# Editing a nanobody against a DUF1823 protein

The target was a DUF1823 domain-containing protein from Cyanophyceae: MNCSEIPLQYPSLTWPLSRALLIQILEDRLSDRFVAELIWERLGYQPCADSATAWSAGPQTPQLWRDAFPTAPAVIAQRPAAVQLTRSIAKEHKQLLKQQLDFAGYRIDELYPRRTRRATAVNWLLAWLAQRGDALLAEGPLPQPLDPPLDPVKGHPGDPIVE

The starting nanobody, numbered sequentially along its chain: QVQLQESGGGLVQAGGSLRLSCAASGNIGGIVLMGWYRQAPGKEREFVAGIRLAGATKYADSVKGRFTISRDNAKNTVYLQMNSLKPEDTAVYYCAVFIPKRWDSDDGETYWGQGTQVTVSS

Predicted structure:
């Protein structure tokens, strides 16, 4: 698979984060793909010119990610990628969900991998802002939200199978 | 499953401008790419412009610098601003969305609008 080497305008042109956007992720109003693309952009992955779906590691993708995932991984669905995402959150940032979004966690009988990994993805995005010294804006651009999925364990149409 | 509603085509003189719109509705959660294709009489349908879920854009060489694809996040609508139109831009323009069969596959299903005629007179 040959991916484009032409870089997109890097992170100043990515979808901006806001409290409203992150809450939509926690409420399962956005697809796993949308969440993954937010993370891939911030990890420096670049869309492949000759593929509708593939992204490849770029020059600014951290070495650990580039070595393990030269093609951008399904950070919600693929367990090795979810584990690496979790491990990449600095210790001082592991509580940002509670601190910045008042998110107290899910009920223990509502836990399943997709749900907890999406929460981890939100925490990673908050950590990304904190590492840059960027504030979380209350509002920003929002996509049209999806209805909650019929089967939350499986996710929205087009979401990958969770491993 | 996905419904696409196009508008904005018409007749315009060379050098003029048109703006096409395409609203997507229905089961839109699997869409990874939205865009425009065109087909002139006797020719194959060709890619014009596309926009990915997080906003990255792509253009055919023949339209770079003249056409701009954009989207309205709140309306799930994609636009094609066509400036400096030429007679060779005359075609039926189709809105398309792509839903891959597998998350990491280029295999999948493309949904098409009915098309809107753009005619550029000299």
């Amino acid at each position: 698979m040959n991916c484009s080497e032409i870089p997109l305008q890097y992170p100043s042109l990515t979808w901006p984060l806001s409290r409203a956007l992150l809450i939509q992720i926690l409420e399962d109003r956005l697809s796993d793909r949308f969440v993954a693309e937010l993370i891939w952009e911030r990890l420096g992955y670049q869309p492949c010119a000759d593929s509708a779906t593939a992204w490849s590691a770029g020059p600014q993708t951290p070495q650990l990610w580039r070595d393990a995932f030269p093609t951008a991984p399904a950070v919600i669905a693929q367990r090795p990628a979810a584990v690496q995402l979790t491990r990449s959150i600095a210790k001082e940032h592991k509580q940002l969900l509670k601190q910045q979004l008042d998110f107290a966690g899910y009920r223990i009988d509502e836990l399943y991998p997709r749900r907890t990994r999406r929460a981890t993805a939100v925490n990673w995005l908050l950590a990304w802002l904190a590492q840059r010294g960027d504030a979380l804006l209350a509002e920003g651009p929002l996509p049209q939200p999806l209805d909650p999925p019929l089967d939350p364990v499986k996710g929205h149409p087009g979401d990958p199978i969770v491993e | 499953q996905v419904q696409l509603q196009e508008s904005g085509g018409g007749l315009v003189q060379a050098g003029g401008s048109l703006r096409l719109s395409c609203a997507a509705s229905g089961n839109i959660g699997g869409i990874v790419l939205m865009g425009w294709y065109r087909q002139a009489p006797g020719k194959e349908r060709e890619f014009v412009a596309g926009i990915r879920l997080a906003g990255a854009t792509k253009y055919a060489d023949s339209v770079k610098g003249r056409f701009t694809i954009s989207r309205d996040n709140a309306k799930n609508t994609v636009y094609l601003q066509m400036n400096s139109l030429k007679p060779e831009d005359t075609a039926v323009y189709y809105c398309a969305v792509f839903i891959p069969k597998r998350w990491d596959s280029d295999d999948g299903e493309t949904y098409w609008g009915q098309g809107t005629q753009v005619t550029v007179s000299s």

Every structure and outcome here reflects how a prediction model saw the interface, and none was measured at the bench.

## CDR3 and the target's S51–T53 loop

The first variant carried D106V in the binder's CDR3. D106 had rested against the target's S51 and hydrogen-bonded to both S51 and the backbone of A52. The edit was a predicted loss, so the starting design remained the current lead. The variant could not be placed on the target with confidence, plausibly because a valine side chain cannot form the hydrogen bonds that tethered this loop.

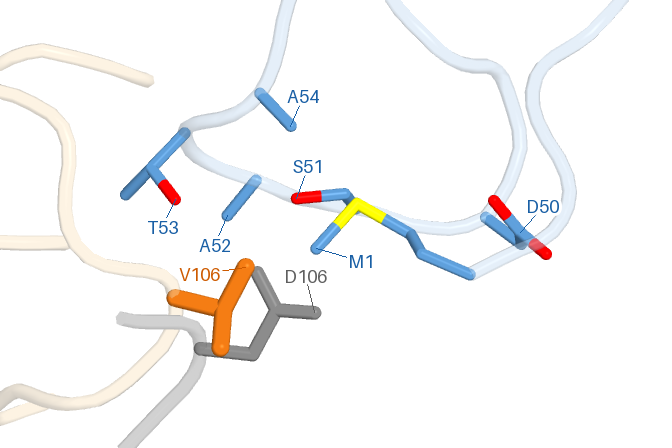
D106V overlaid on the earlier pose near the target's S51, A52 and T53, with the old side chain gray, the new one orange and target residues blue. In every panel, a dashed line is a polar contact in that particular model; the discussion ignores those that don't recur across predictions.

The next variant combined T57Y in CDR2 with S105F and D106H in CDR3. T57 had only grazed the target's L8, the backbone of S105 had bonded to target T53, and D106 had held S51 and A52. This combination was inferior by the score and gave no reliable pose. Removing the aspartate again may have mattered, but the other bulky substitutions could equally have contributed.

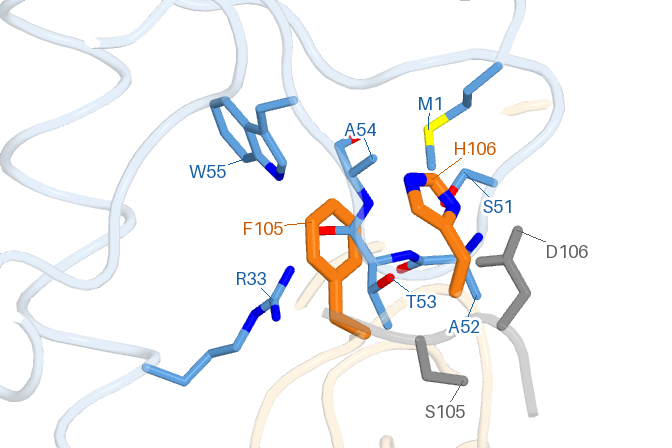
D106H and S105F overlaid on the earlier pose, beside target residues R33, S51, A52 and T53.

## CDR2 and the helix carrying F34 and E37

L53K, A54N and P100S were tried together. The binder's L53 had lain against target R33, F34 and E37, its A54 had touched E37 and bonded to it through the backbone, and its P100 had contacted T53. Predicted affinity decreased, and the binding mode became uncertain. Each edit made a nonpolar side chain polar, which may have cost packing, though their effects could not be separated.

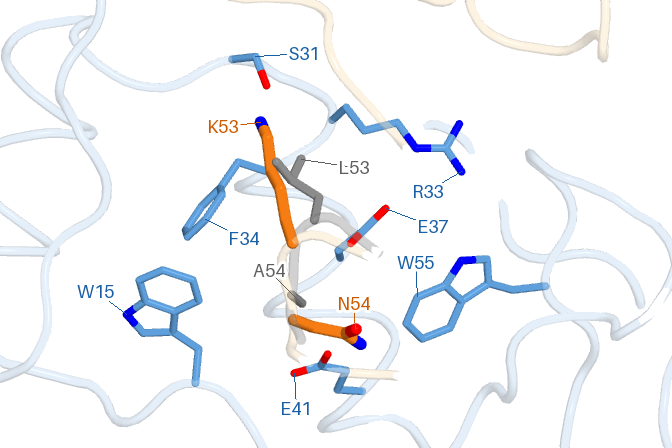
A54N and L53K overlaid on the earlier pose, with the target's W15, R33, F34 and E37.

A54L then enlarged the binder's alanine next to target E37. The result was a large predicted gain, and this variant became the current lead. The leucine reached the target's W15, F34, E37, L38 and E41, while its backbone now bonded to T14 instead of E37. It probably buried a largely hydrophobic patch that alanine had left unfilled.

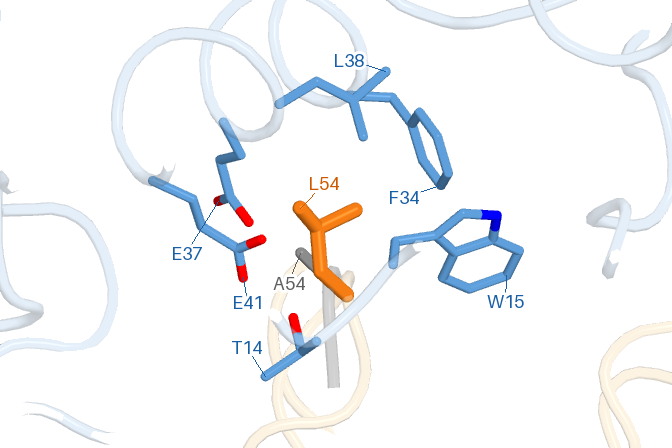
A54L among target residues T14, W15, F34, E37, L38 and E41.

On that background came R52F. The binder's R52 had lain against target P47 and hydrogen-bonded to the backbones of C48, S51 and A52. The predicted effect was strongly negative. Phenylalanine contacted P47, A52 and W55, and nearby binder residues picked up contacts, but the arginine's bonds disappeared, as did a backbone bond between framework N73 and target Q144. With L54 alongside it, the ring apparently could not make up for those losses.

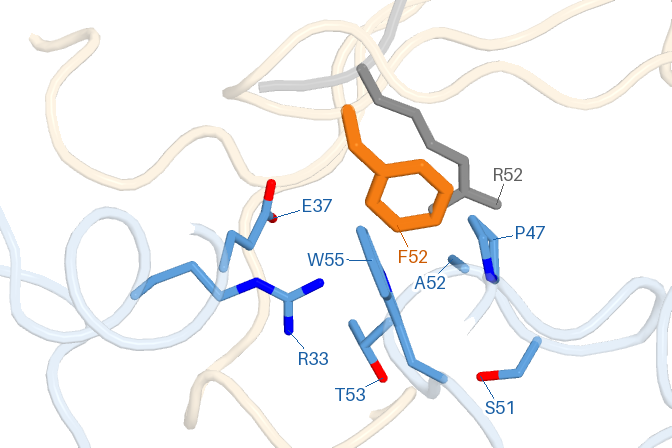
R52F beside the target's P47, S51, A52 and W55.

L53G removed the side chain that had covered target R33, F34 and E37. This variant was far inferior by the score. Glycine merely brushed E37 and W55, and the binder's S105 and D106 lost their bonds to T53. The leucine likely helped to seat the whole binder, and the flexibility of glycine may also have loosened CDR2.

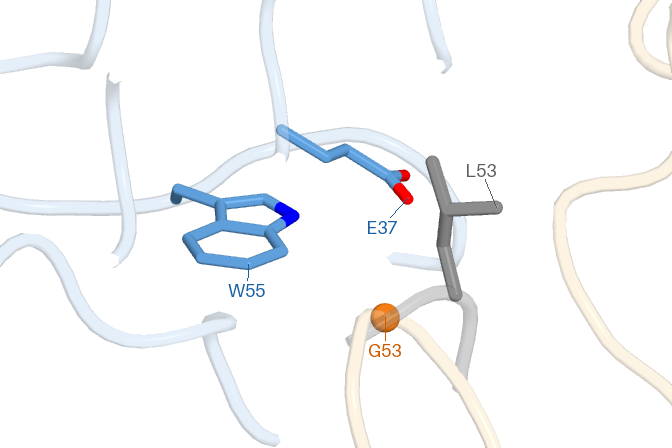
L53G near the target's E37 and W55, with the earlier binder overlaid on the new pose.

## Contacts across CDR1, CDR2 and CDR3

In CDR1, G29Y replaced a glycine that had only skimmed the target's S31, L146 and P157. Predicted affinity fell, although the tyrosine settled against L146, H156 and P157. The contacts did not explain the result; one possibility is that the loop needed a backbone shape that suits glycine.

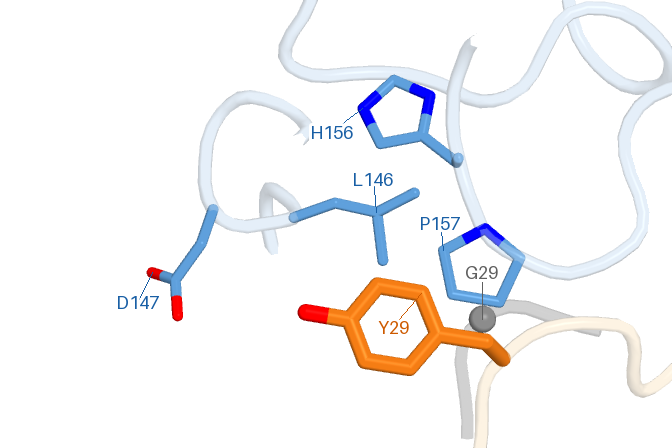
G29Y with target residues L146, D147, H156 and P157.

Another variant joined R52Y, K58W and S105Q. R52 had bonded to the backbone of the target's C48–A52 loop, K58 to that of A49, and the backbone of S105 to T53. A large predicted loss followed, with no dependable pose. Exchanging both long, flexible hydrogen-bond donors in CDR2 for rigid rings may have released the loop, but no single edit could be blamed.

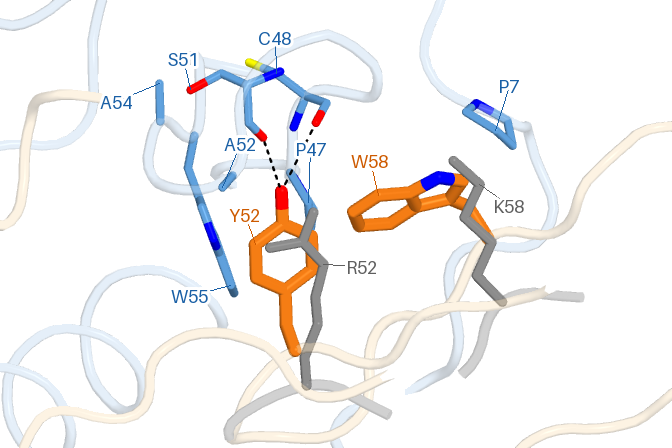
R52Y and K58W near the target's P47, C48, S51, A52 and W55.

F98Y added a hydroxyl to a CDR3 ring that had rested on target A52. The predicted effect was negative. Tyrosine kept the same contact, so the cause was unclear, though a hydroxyl that finds no partner can be costly to bury.

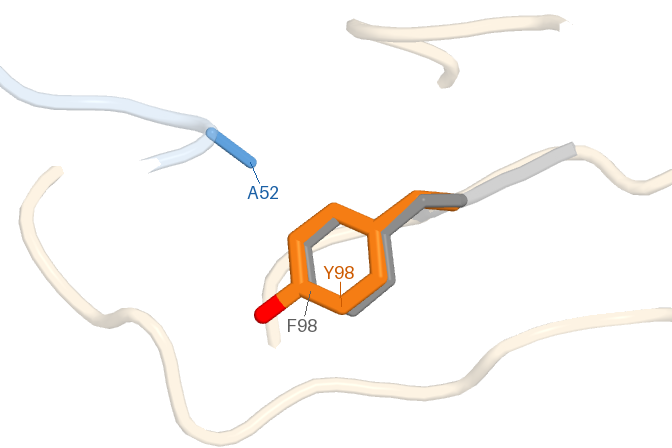
F98Y next to the target's A52.

L54N altered the CDR2 leucine that had spread across target W15, F34, E37, L38 and E41. Predicted affinity decreased sharply. The new residue bonded through its backbone to T14 and E37 and touched W55, but gave up the leucine's packing. Asparagine is similar to leucine in size, so its polarity was probably what suited this patch poorly.

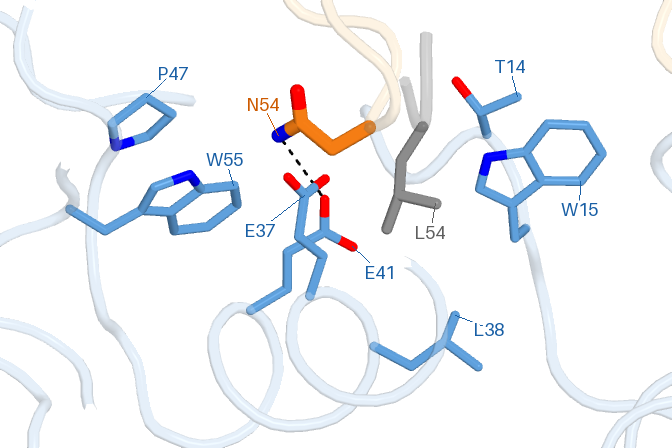
L54N among the target's T14, W15, E37, L38 and W55.

In CDR3, D104P replaced an aspartate that had made only glancing contact with target R33 and T53. The variant was markedly inferior by the score. The proline's backbone bonded to T53, but neighbouring W103 lost its backbone bond to R33. Proline restricts backbone geometry and may have bent the loop away from the shape W103 needed.

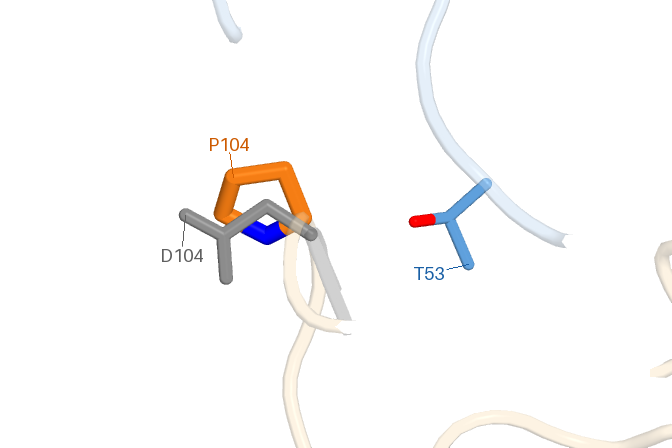
D104P beside the target's T53.

## CDR2 and CDR3 around P47–W55 and R33

R52F, L54A and R102D were then made together. R52 had been bonded to the target's C48–A52 loop, L54 had filled the patch around F34 and L38, and R102 in CDR3 had made no lasting target contact. Predicted affinity increased, and this variant became the current lead.

F52 lay against target P47 and W55, and the binder's A56 also reached W55. Binder A54 touched F34 and L38 while its backbone bonded to T14 and E37. L53 traded its packing against E37 for a backbone bond, and binder L33 met target A52, although W103 lost its packing against R33 and S105 its bond to T53. D102 had no persistent partner.

R52F alone had been a large predicted loss, so context evidently mattered. The smaller residue at 54 may have let CDR2 settle around the ring, or the charge reversal at 102 may have helped from a distance. No variant distinguished these explanations.

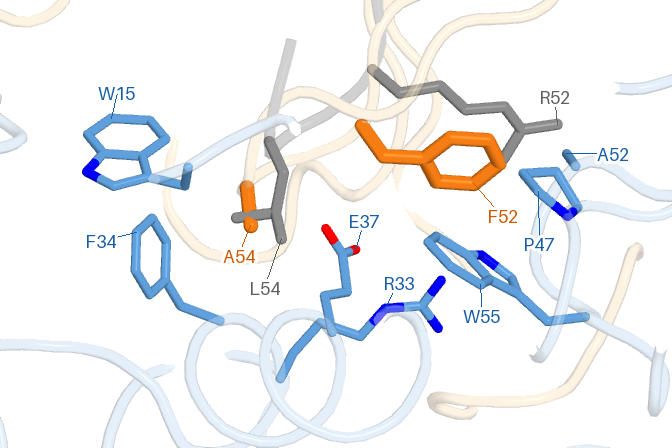
L54A and R52F with the target's F34, E37, P47 and W55.

The new lead received G55D, K58L and S105T. G55 had sat at the margin of target T14, W15 and E37, and S105 at the margin of T53. K58 now touched A49 and bonded to the backbones of C48 and S51. The predicted loss was large. D55 contacted W15, L58 lay against C48 and A49 without hydrogen bonds, and T105 gained a backbone bond to T53 as D104 lost its own. Losing the lysine's bonds or placing an acid near E37 could each have hurt, but neither was tested alone.

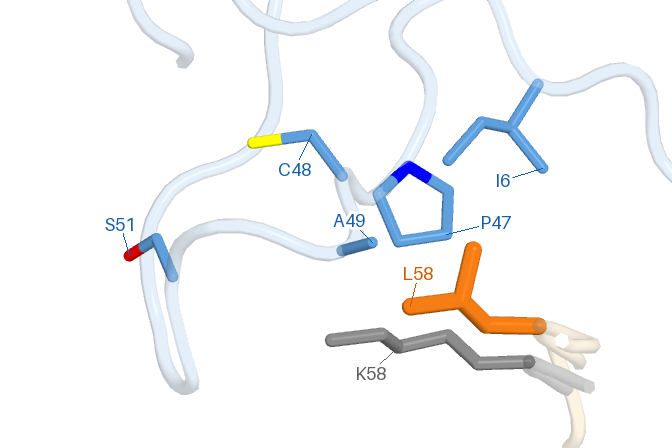
K58L beside the target's P47, C48, A49 and S51.

D106M replaced the aspartate that still bonded to target S51 and the backbone of A52. The predicted effect was heavily negative. Methionine only brushed D50, and D104 lost its backbone bond to T53. Together with the valine result, this suggested that the site needs a short hydrogen-bond acceptor more than hydrophobic bulk.

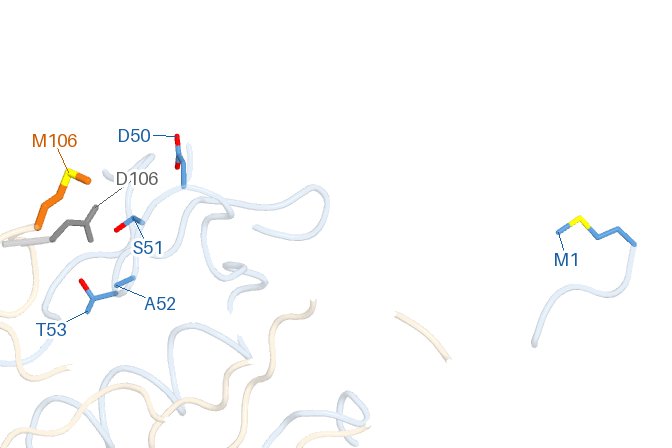
D106M near target residues D50, S51, A52 and T53.

D104Y changed a residue whose backbone had bonded to target T53. Predicted affinity was essentially unchanged, and the current lead was kept. Tyrosine contacted R33, W40, A74 and P160, while W103 left W40 and P73 for S31, R33 and G158. The bond between binder N73 and target Q144 was also lost. The new ring seemed largely to take over surface that W103 had already covered.

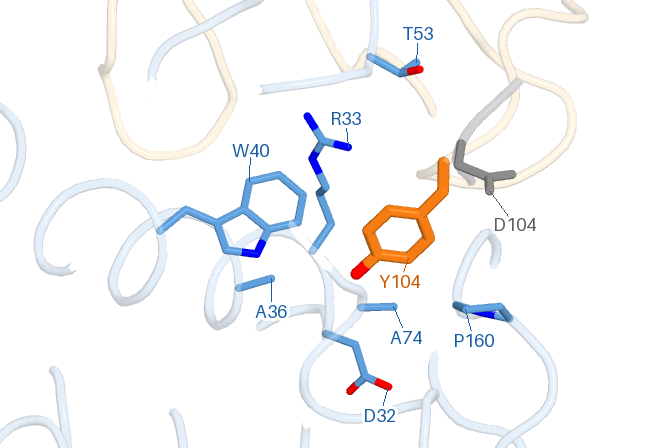
D104Y among the target's R33, W40, A74 and P160.

## The whole interface

The best design overall came from the R52F, L54A and R102D variant: QVQLQESGGGLVQAGGSLRLSCAASGNIGGIVLMGWYRQAPGKEREFVAGIFLAGATKYADSVKGRFTISRDNAKNTVYLQMNSLKPEDTAVYYCAVFIPKDWDSDDGETYWGQGTQVTVSS

Because position 54 had returned to alanine, it differed from the start only by R52F and R102D. It was far superior to the start by the score, and its interface was modelled with confidence.

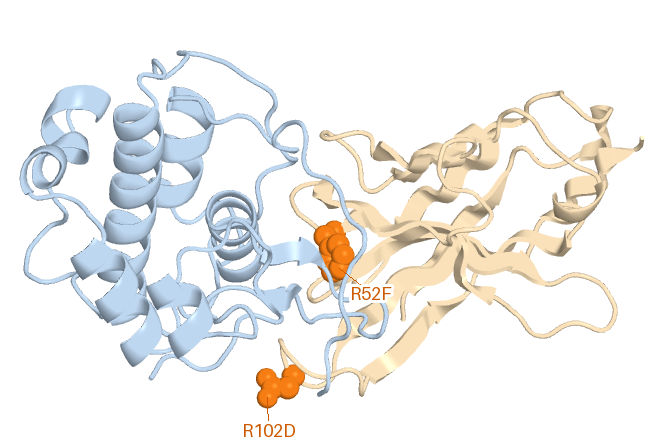
The final complex, with the target pale blue, the binder pale orange and side chains that differ from the start shown as orange spheres.

The predictions favored nonpolar side chains in CDR2 against the target's F34–L38 helix: leucine at binder position 53, and at 54 either leucine alongside R52 or alanine alongside F52 and D102. Along the target's C48–A52 loop, they favored hydrogen bonding to S51 and the backbone, most clearly from D106 and probably from K58. The preferred design also kept F98 and P100 against target A52 and T53, W103 against W40, P73, A74 and P160, and framework N73 against W15 and Q144, though W103 and N73 were never edited.

The predictions disfavored glycine at 53, asparagine at 54, proline at 104, hydrophobic replacements at 106 and tyrosine at 29 or 98. Extra contacts alone did not ensure a predicted gain, and phenylalanine at 52 was favored only in combination with other edits.